The target is inorganic pyrophosphatase from Bacteria, possibly a single domain of it, and the binder is a nanobody (VHH).

Target sequence, numbered from 1 along the chain: MSQFSIYCKDKLVGHSKLESSDPPMGVAFGDFIPNNTYEDVKPEIVVSYGHQEHLELKVFTESGKQIPCIAVAIQDNTAELPEWLIVEVLGIPYPEYEEIFPQHVEAYKNKFKK

Starting nanobody, numbered the same way: EVQLVESGGGLVRAGGSLRLSCAASLRSPGSFIRSMGWFRQDPGKEREFVAAIALSVDLASYPDSVKGRFTISKDNARNAVYLQMNNLKPEDTAVYYCAVLLYNVKLSEDLEYWGQGTQVTVSS

In silico complex, binder last:
């Protein structure tokens, strides 16, 4: 399973496998695994969920290609529950969604065949 | 626990408009609402997707059958969504169900919650 790199502007802040999905909305999301640099931006991330455009969050594949999307968001509610640290990549257009996440498209199709 | 309050609907003539509302109250620890929207169902048929909107960003989705006529919007402070239905046609007649997609962080699971449904009837 691929490991995706999450940037805040030009700084790497962590990684995610983007293991969860909502393919009709062009969404991939998953656990966010922060690095030490994340601590510099964490206070702003915590208070800005829902309006994080100023943080210029970006996601890259392992090969270094930026994922096209409408938005990237980090939901940090670790003060409430330590596991509650999620990154969302939203509005990934087709055909790019299926090229990057063929497994999510297949899993979604199979969910309705049974 | 999720409780849904649906409102709107009714009888209108073809070409008319209606506005549906759905508000959610969430009491599920470690969960958040990812998206809200509507499905509709004619008697004897499968439910059909109508509209959905993400709560984290301005991202909405519609099938071709309603694109350009229906608009979904949100009020994040109230966990509420609204469906503006314009230029209604007899084929839009159905029961409209509010749907909430919730993610439980500990279980890593999507959970779906459905409203009781709101009748929309479009007469010729």
């Amino acid at each position: 399973m691929s490991q995706f790199s999450i940037y805040c502007k030009d700084k790497l802040v962590g990684h995610s496998k983007l293991e969860s999905s909502d393919p009709p909305m062009g969404v991939a999301f998953g656990d966010f695994i922060p690095n030490n640099t994340y601590e510099d931006v964490k206070p702003e991330i915590v208070v800005s969920y829902g309006h994080q455009e100023h943080l210029e969050l970006k996601v890259f594949t392992e090969s270094g290609k930026q994922i096209p999307c409408i938005a990237v968001a980090i939901q940090d509610n670790t003060a409430e529950l330590p596991e509650w640290l999620i990154v969302e990549v939203l509005g990934i257009p087709y055909p790019e969604y299926e090229e990057i996440f063929p497994q999510h498209v297949e899993a979604y199709k199979n969910k309705f065949k049974k | 626990e999720v409780q849904l309050v649906e409102s709107g609907g009714g009888l209108v003539r073809a070409g008319g408009s209606l506005r549906l509302s759905c508000a959610a109250s969430l009491r599920s620890p470690g969960s958040f609402i990812r998206s809200m929207g509507w499905f509709r169902q004619d008697p004897g048929k499968e439910r059909e997707f109508v509209a959905a909107i993400a709560l984290s960003v301005d991202l909405a989705s519609y099938p071709d059958s309603v694109k350009g006529r229906f608009t979904i919007s949100k009020d994040n402070a109230r966990n509420a969504v609204y469906l503006q239905m314009n230029n209604l046609k007899p084929e839009d007649t159905a029961v409209y169900y509010c749907a909430v997609l919730l993610y439980n962080v500990k279980l890593s699971e999507d959970l779906e919650y459905w409203g009781q449904g709101t009748q929309v009837t479009v007469s010729s």

The structures here are computed models, and whether each change raises, lowers or preserves binding is likewise a computed judgment, not a measurement.

The first step starts from that nanobody as the template and makes two swaps in CDR3: Tyr103 becomes lysine and Lys106 becomes arginine. Does Y103K/K106R disrupt the binder's association with the target?

Prediction: no, association is promoted, and the double variant becomes the template. Tyr103 lay against the target's Phe29; Lys103 rests on the target's Ile86 instead. Arg106 keeps the contact Lys106 had with the target's Leu81. Elsewhere, the binder's Arg34 now forms a salt bridge with the target's Glu88, and its Ser35 hydrogen-bonds to the target's Asp22. One swap adds a positive charge and the other preserves one, which may suit a surface with acidic residues, but the two arrive together and can't be credited separately.

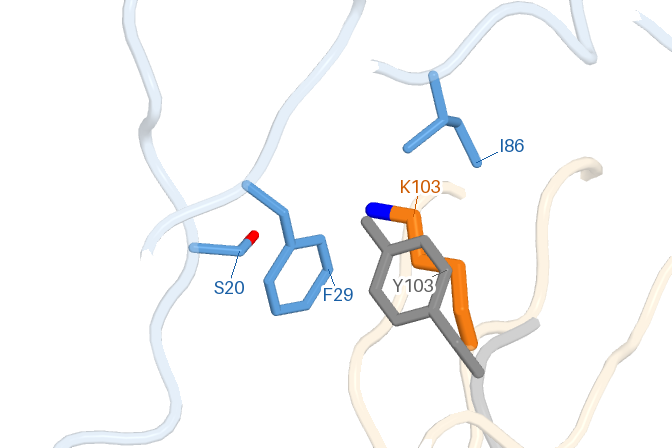
Close-up of Y103K with the target's Ser20, Phe29 and Ile86; the old side chain is gray, the new one orange and the target's residues blue. Each close-up shows one of several predicted models, with close polar atoms joined by dashes; some don't hold up in repeat predictions, and the text doesn't count them.

The next step moves to CDR1, where Phe32 becomes arginine. Is predicted binding to the target worse or better with F32R?

Prediction: far worse, so the template stays as it was. Phe32 touches the target's Gln75, Trp84 and Ile86, while Arg32 keeps only Trp84. New contacts do appear, including a salt bridge from the binder's Lys103 to the target's Glu19, but they don't rescue the variant. A likely reason is that a charged side chain is a poor replacement for an aromatic one beside apolar Trp84 and Ile86.

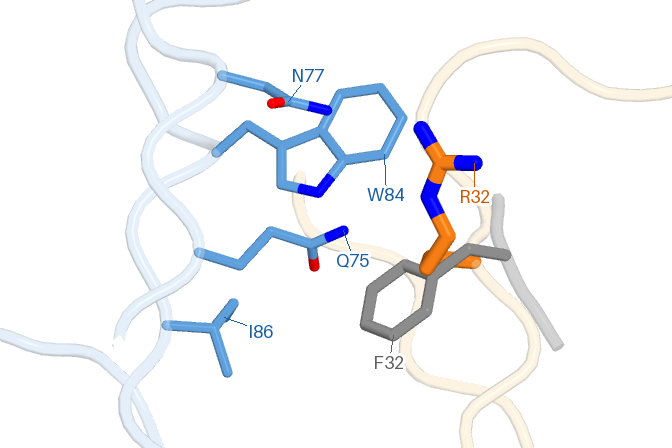
Close-up of F32R with the target's Gln75, Asn77, Trp84 and Ile86.

Still in CDR1, Arg34 becomes isoleucine. Can the R34I variant out-bind the template?

Prediction: yes, it can, and it becomes the template. Arg34 packs against the target's Phe29 and has a salt bridge with the target's Glu88. Ile34 gives up the salt bridge and keeps Phe29. Meanwhile the binder's Leu101 and Lys103 also reach Phe29, and its Ser56 hydrogen-bonds to Glu88, so that acid still has a partner. The inference is that an apolar side chain suits the neighborhood of Phe29 better than a charged one, even at the cost of an ion pair.

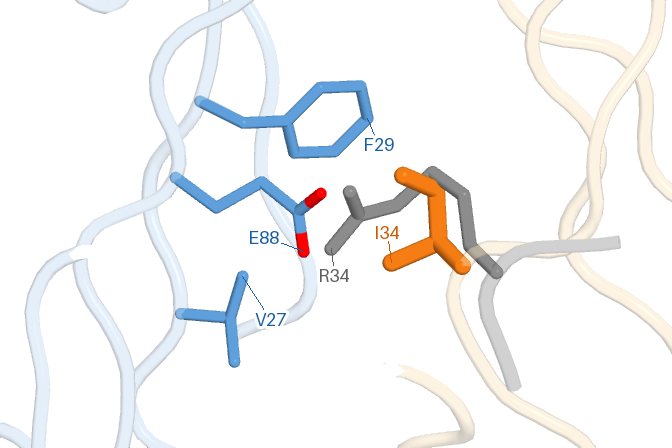
Close-up of R34I with the target's Val27, Phe29 and Glu88.

Now two swaps come at once: Ser35 in CDR1 becomes leucine, and Leu59 in CDR2 becomes lysine. Would ordering S35L/L59K give me a better binder than the template?

Prediction: no, a far worse binder; the template is kept. Ser35 hydrogen-bonds to the target's Asp22; Leu35 merely packs against Asp22 and Met25. Leu59 covers the target's Met25, Leu90 and Gly91, whereas Lys59 touches only Ile70. A charged lysine seems ill-suited to that apolar patch, though the pair leaves open how much of the loss belongs to each swap.

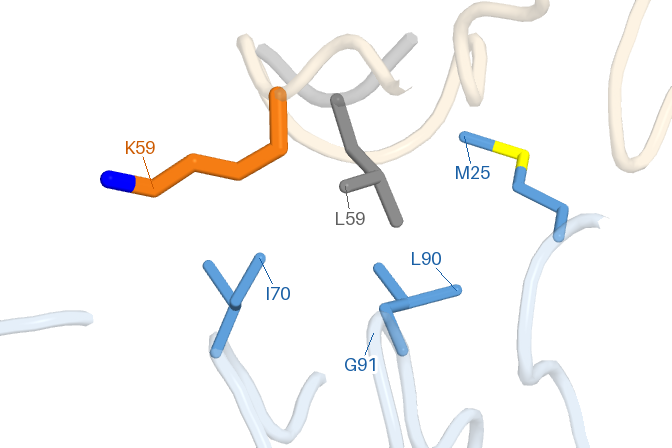
Close-up of L59K with the target's Met25, Ile70, Leu90 and Gly91.

Here is a very small swap in CDR3: Val105 becomes isoleucine, one carbon larger. Which better describes the V105I variant: a stronger predicted binder than the template, or a weaker one?

Prediction: a weaker one, and the template stands. Valine and isoleucine touch the same target residues, Glu83, Trp84 and Ile86, so the contacts don't explain the drop. The extra bulk may fit less comfortably there, but that is only a guess from size.

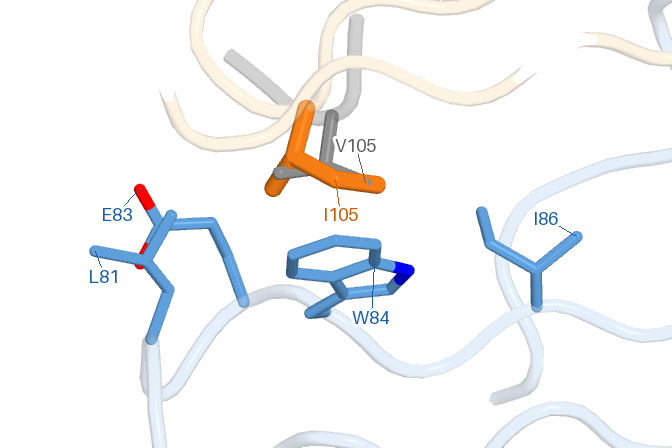
Close-up of V105I with the target's Leu81, Glu83, Trp84 and Ile86.

In CDR1, Gly30 becomes asparagine. Does G30N disrupt the binder's association with the target?

Prediction: no, association is about the same, and the template isn't replaced. Gly30 only grazes the target's Leu81 and Trp84. Asn30 settles against Leu81, while the binder's Val105 loses its contact with Glu83. A polar side chain probably gains little from an apolar leucine.

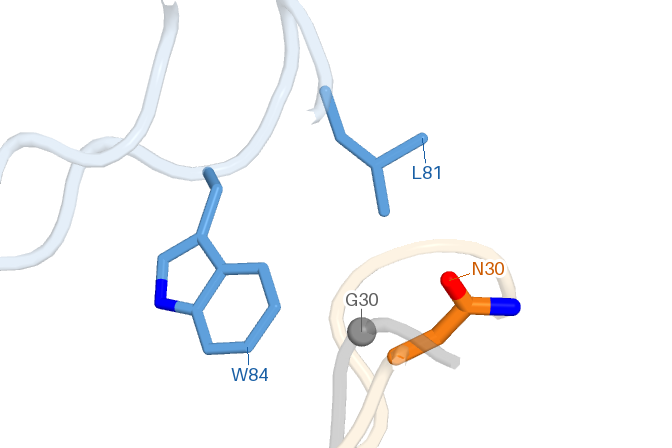
Close-up of G30N with the target's Leu81 and Trp84.

Another pair follows: Phe32 in CDR1 becomes valine, and Leu59 in CDR2 becomes tyrosine. Is predicted binding worse or better with F32V/L59Y?

Prediction: better, and both swaps enter the template. Val32 keeps the target's Trp84 and Ile86 but drops Gln75. Tyr59 holds Leu59's contacts with Met25, Leu90 and Gly91, adds Ile70, and hydrogen-bonds to the backbone of Met25. Nearby, the binder's Lys103 gains a salt bridge with the target's Asp31, and its Ser108 a hydrogen bond to the same residue. Tyrosine's size and mixed character may help at 59, but the pair can't show which swap matters more.

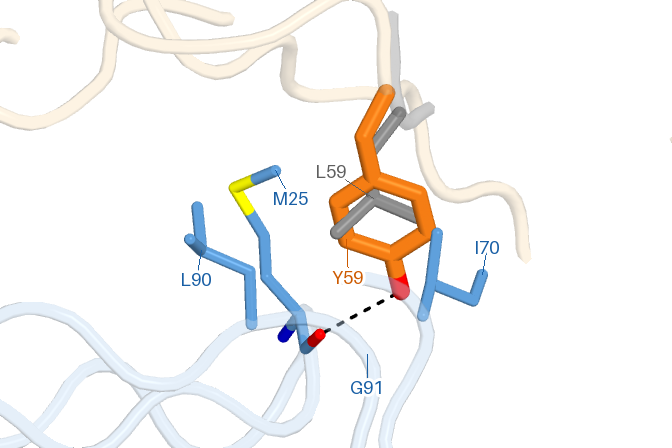
Close-up of L59Y with the target's Met25, Ile70, Leu90 and Gly91.

In CDR3, Asp110 becomes alanine. Can the D110A variant out-bind the template?

Prediction: yes, it can, and it takes over as the template. Asp110 hydrogen-bonds to the target's Ser20 and packs against its Phe29. Ala110 loses the hydrogen bond and keeps Phe29. Perhaps a small apolar residue sits more easily beside that aromatic ring than a negative charge does.

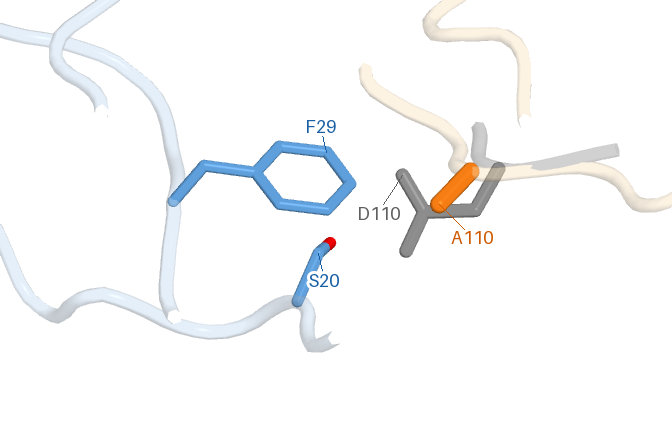
Close-up of D110A with the target's Ser20 and Phe29.

Two CDR1 swaps come next: Pro29 becomes arginine and Ser35 becomes histidine. Would ordering P29R/S35H give me a better binder than I have now?

Prediction: no, a worse binder, so the template remains. This is surprising on contacts alone. Pro29 hardly meets the target's Leu81, while Arg29 packs there and hydrogen-bonds to the backbone of Glu80. His35 keeps Ser35's hydrogen bond to Asp22 and adds packing on Asp22, Met25 and Val27. The gains don't explain the decline; bulk at 35 could carry a cost the contacts don't show.

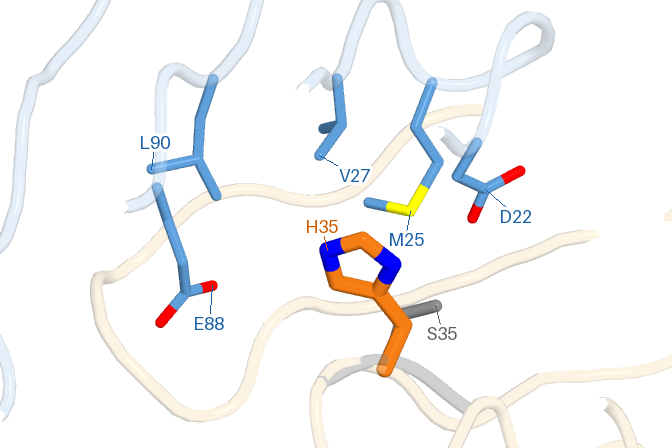
Close-up of S35H with the target's Asp22, Met25, Val27, Glu88 and Leu90.

The next step swaps Ile34 in CDR1 for tyrosine and Tyr59 in CDR2 for phenylalanine. Which better describes the I34Y/Y59F variant: a stronger predicted binder than the template, or a weaker one?

Prediction: a far weaker one, and the template is unchanged. Tyr34 keeps Ile34's contacts with the target's Phe29 and Glu88 and adds Val27. Phe59 loses the hydrogen bond to Met25's backbone and the contact with Leu90. Contacts also vanish elsewhere: the binder's Val32 leaves Ile86, and its Ser108 leaves Asp31. The larger, more polar Tyr34 may disturb its surroundings, but the pair doesn't isolate a culprit.

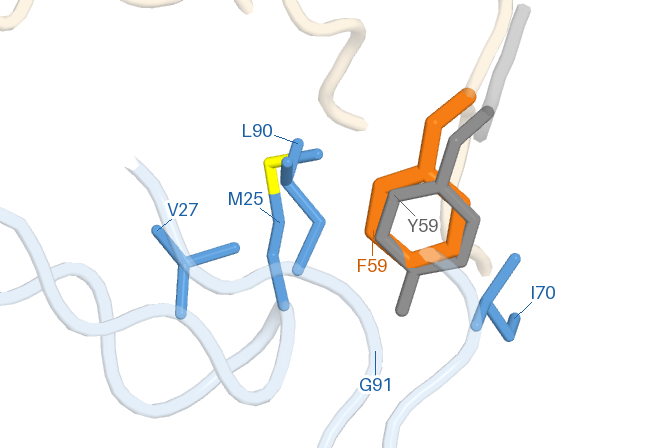
Close-up of Y59F with the target's Met25, Val27, Ile70, Leu90 and Gly91.

Back at position 32 in CDR1, valine becomes proline. Does V32P disrupt the binder's association with the target?

Prediction: no, association is about the same, and the template stays. Val32 touches the target's Trp84 and Ile86; Pro32 keeps Trp84 and exchanges Ile86 for Gln75. Both side chains are compact and apolar, which may be why they are interchangeable here.

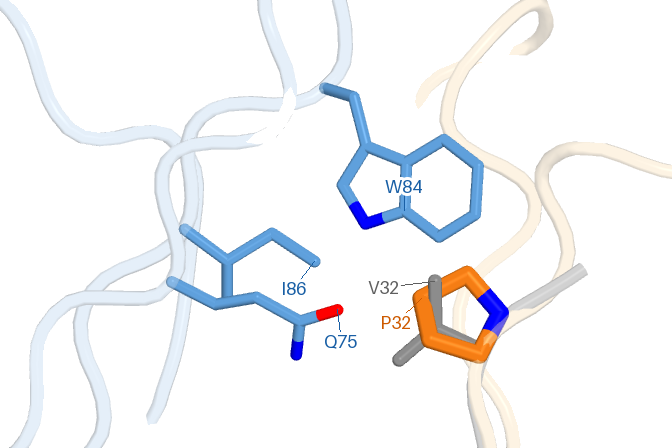
Close-up of V32P with the target's Gln75, Trp84 and Ile86.

Gly30 in CDR1 now becomes valine while Ser56 in CDR2 becomes arginine. Is predicted binding worse or better with G30V/S56R?

Prediction: worse, so neither swap is kept. Val30 makes a firmer contact with the target's Leu81. Arg56 stays against Tyr49 but loses Ser56's hydrogen bond to Glu88. The binder's Val32 and Ile34 also lose their contacts with Ile86 and Glu88. The losses may outweigh the gain at Leu81, though the two swaps can't be judged apart.

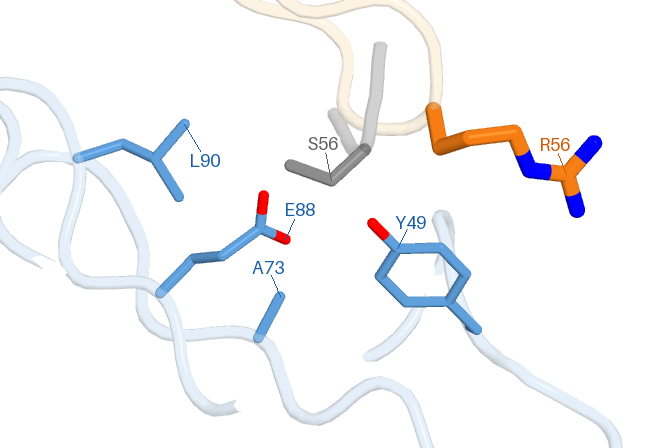
Close-up of S56R with the target's Tyr49, Ala73, Glu88 and Leu90.

Next door in CDR1, Ser31 becomes isoleucine. Can the S31I variant out-bind the template?

Prediction: no, it roughly ties, and the template holds. Neither Ser31 nor Ile31 has a steady contact with the target, so a change from polar to apolar has little to act on.

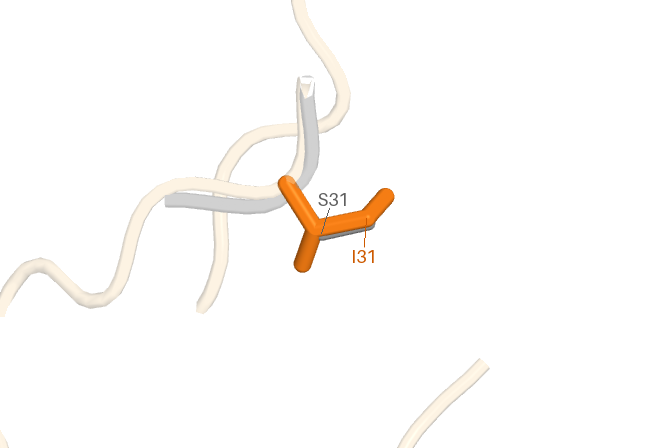
Close-up of S31I, where no target residue is close enough to be drawn.

This step pairs Ser35 to arginine in CDR1 with Leu101 to glycine in CDR3. Would ordering S35R/L101G give me a better binder than the template?

Prediction: no, a worse binder; the template is retained. Arg35 replaces Ser35's hydrogen bond to the target's Asp22 with a salt bridge, and also packs on Asp22 and Met25. Leu101 packs on Asp22 and Phe29, but Gly101, having no side chain, has no steady contact. That lost apolar contact may cost more than the new ion pair returns, although the swaps aren't tested separately.

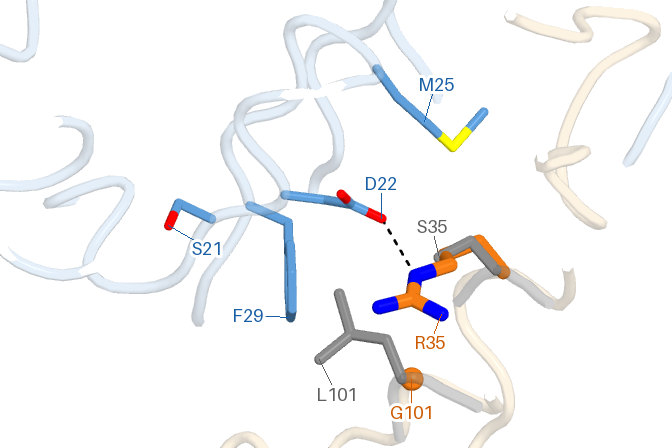
Close-up of S35R/L101G with the target's Ser21, Asp22, Met25 and Phe29.

In CDR2, Tyr59 becomes methionine. Which better describes the Y59M variant: a stronger predicted binder than the template, or a weaker one?

Prediction: neither; it binds about equally well, and the template stays. Met59 loses Tyr59's hydrogen bond to the backbone of Met25 but still packs on the target's Met25, Ile70, Leu90 and Gly91. Apolar coverage of that patch may matter more than the hydrogen bond.

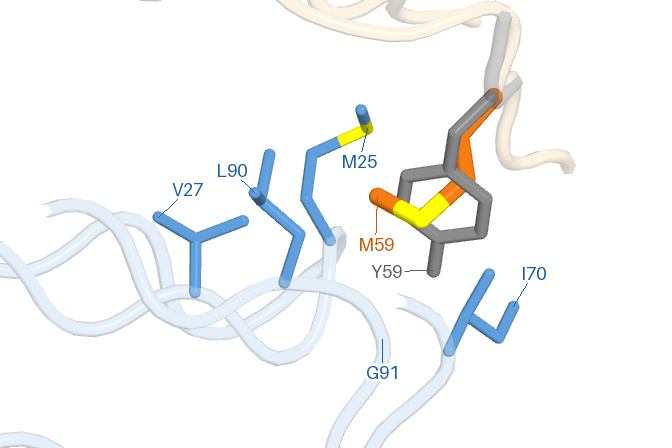
Close-up of Y59M with the target's Met25, Val27, Ile70, Leu90 and Gly91.

In CDR3, Ser108 becomes arginine. Does S108R disrupt the binder's association with the target?

Prediction: no, association is about the same, and the template is unchanged. Ser108 hydrogen-bonds to the target's Asp31, and Arg108 makes a salt bridge with it. Either way the acid has a polar partner, which may be why little changes.

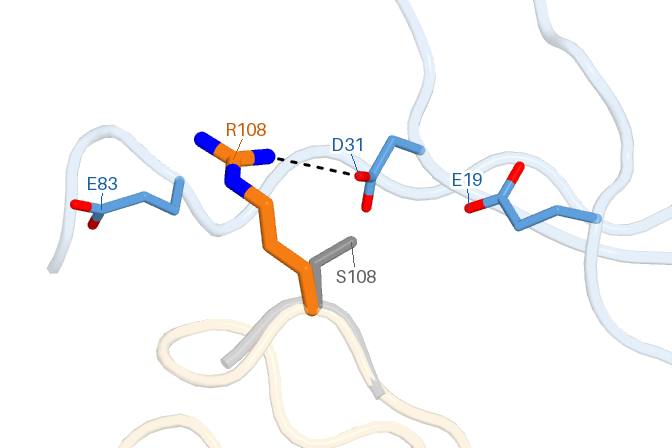
Close-up of S108R with the target's Glu19, Asp31 and Glu83.

The overall best is therefore the template set by D110A, which also carries Y103K, K106R, R34I, F32V and L59Y. It is predicted to bind far better than the starting nanobody.

Final nanobody: EVQLVESGGGLVRAGGSLRLSCAASLRSPGSVIISMGWFRQDPGKEREFVAAIALSVDYASYPDSVKGRFTISKDNARNAVYLQMNNLKPEDTAVYYCAVLLKNVRLSEALEYWGQGTQVTVSS

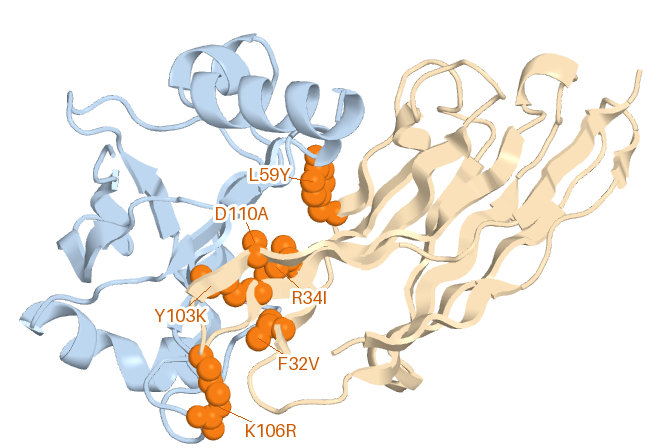
The whole final complex, with the target pale blue, the binder pale orange, and the side chains that differ from the start shown as orange spheres.

What does this target want from a binder? The predictions favor apolar side chains at the core. Position 32 should be apolar against Trp84 and Ile86: valine and proline tie, and arginine is strongly disfavored. Position 34 prefers isoleucine to arginine beside Phe29; tyrosine appears only in a failing pair. Position 59 favors a large side chain that covers Met25, Ile70, Leu90 and Gly91, with tyrosine and methionine about equal, while lysine and phenylalanine fare badly only in company. Alanine beats aspartate at 110, and valine beats isoleucine at 105.

Around that core, polar groups can answer the target's acids: Lys103 meets Glu19 and Asp31, and either serine or arginine at 108 serves Asp31. Keeping Ser35 near Asp22 looks prudent, since leucine, histidine and arginine there all sit in losing pairs, though none is tested alone. The same caution applies to Ser56 and Leu101. Above all, avoid putting charge against the apolar patches, and don't assume that an added contact means tighter predicted binding.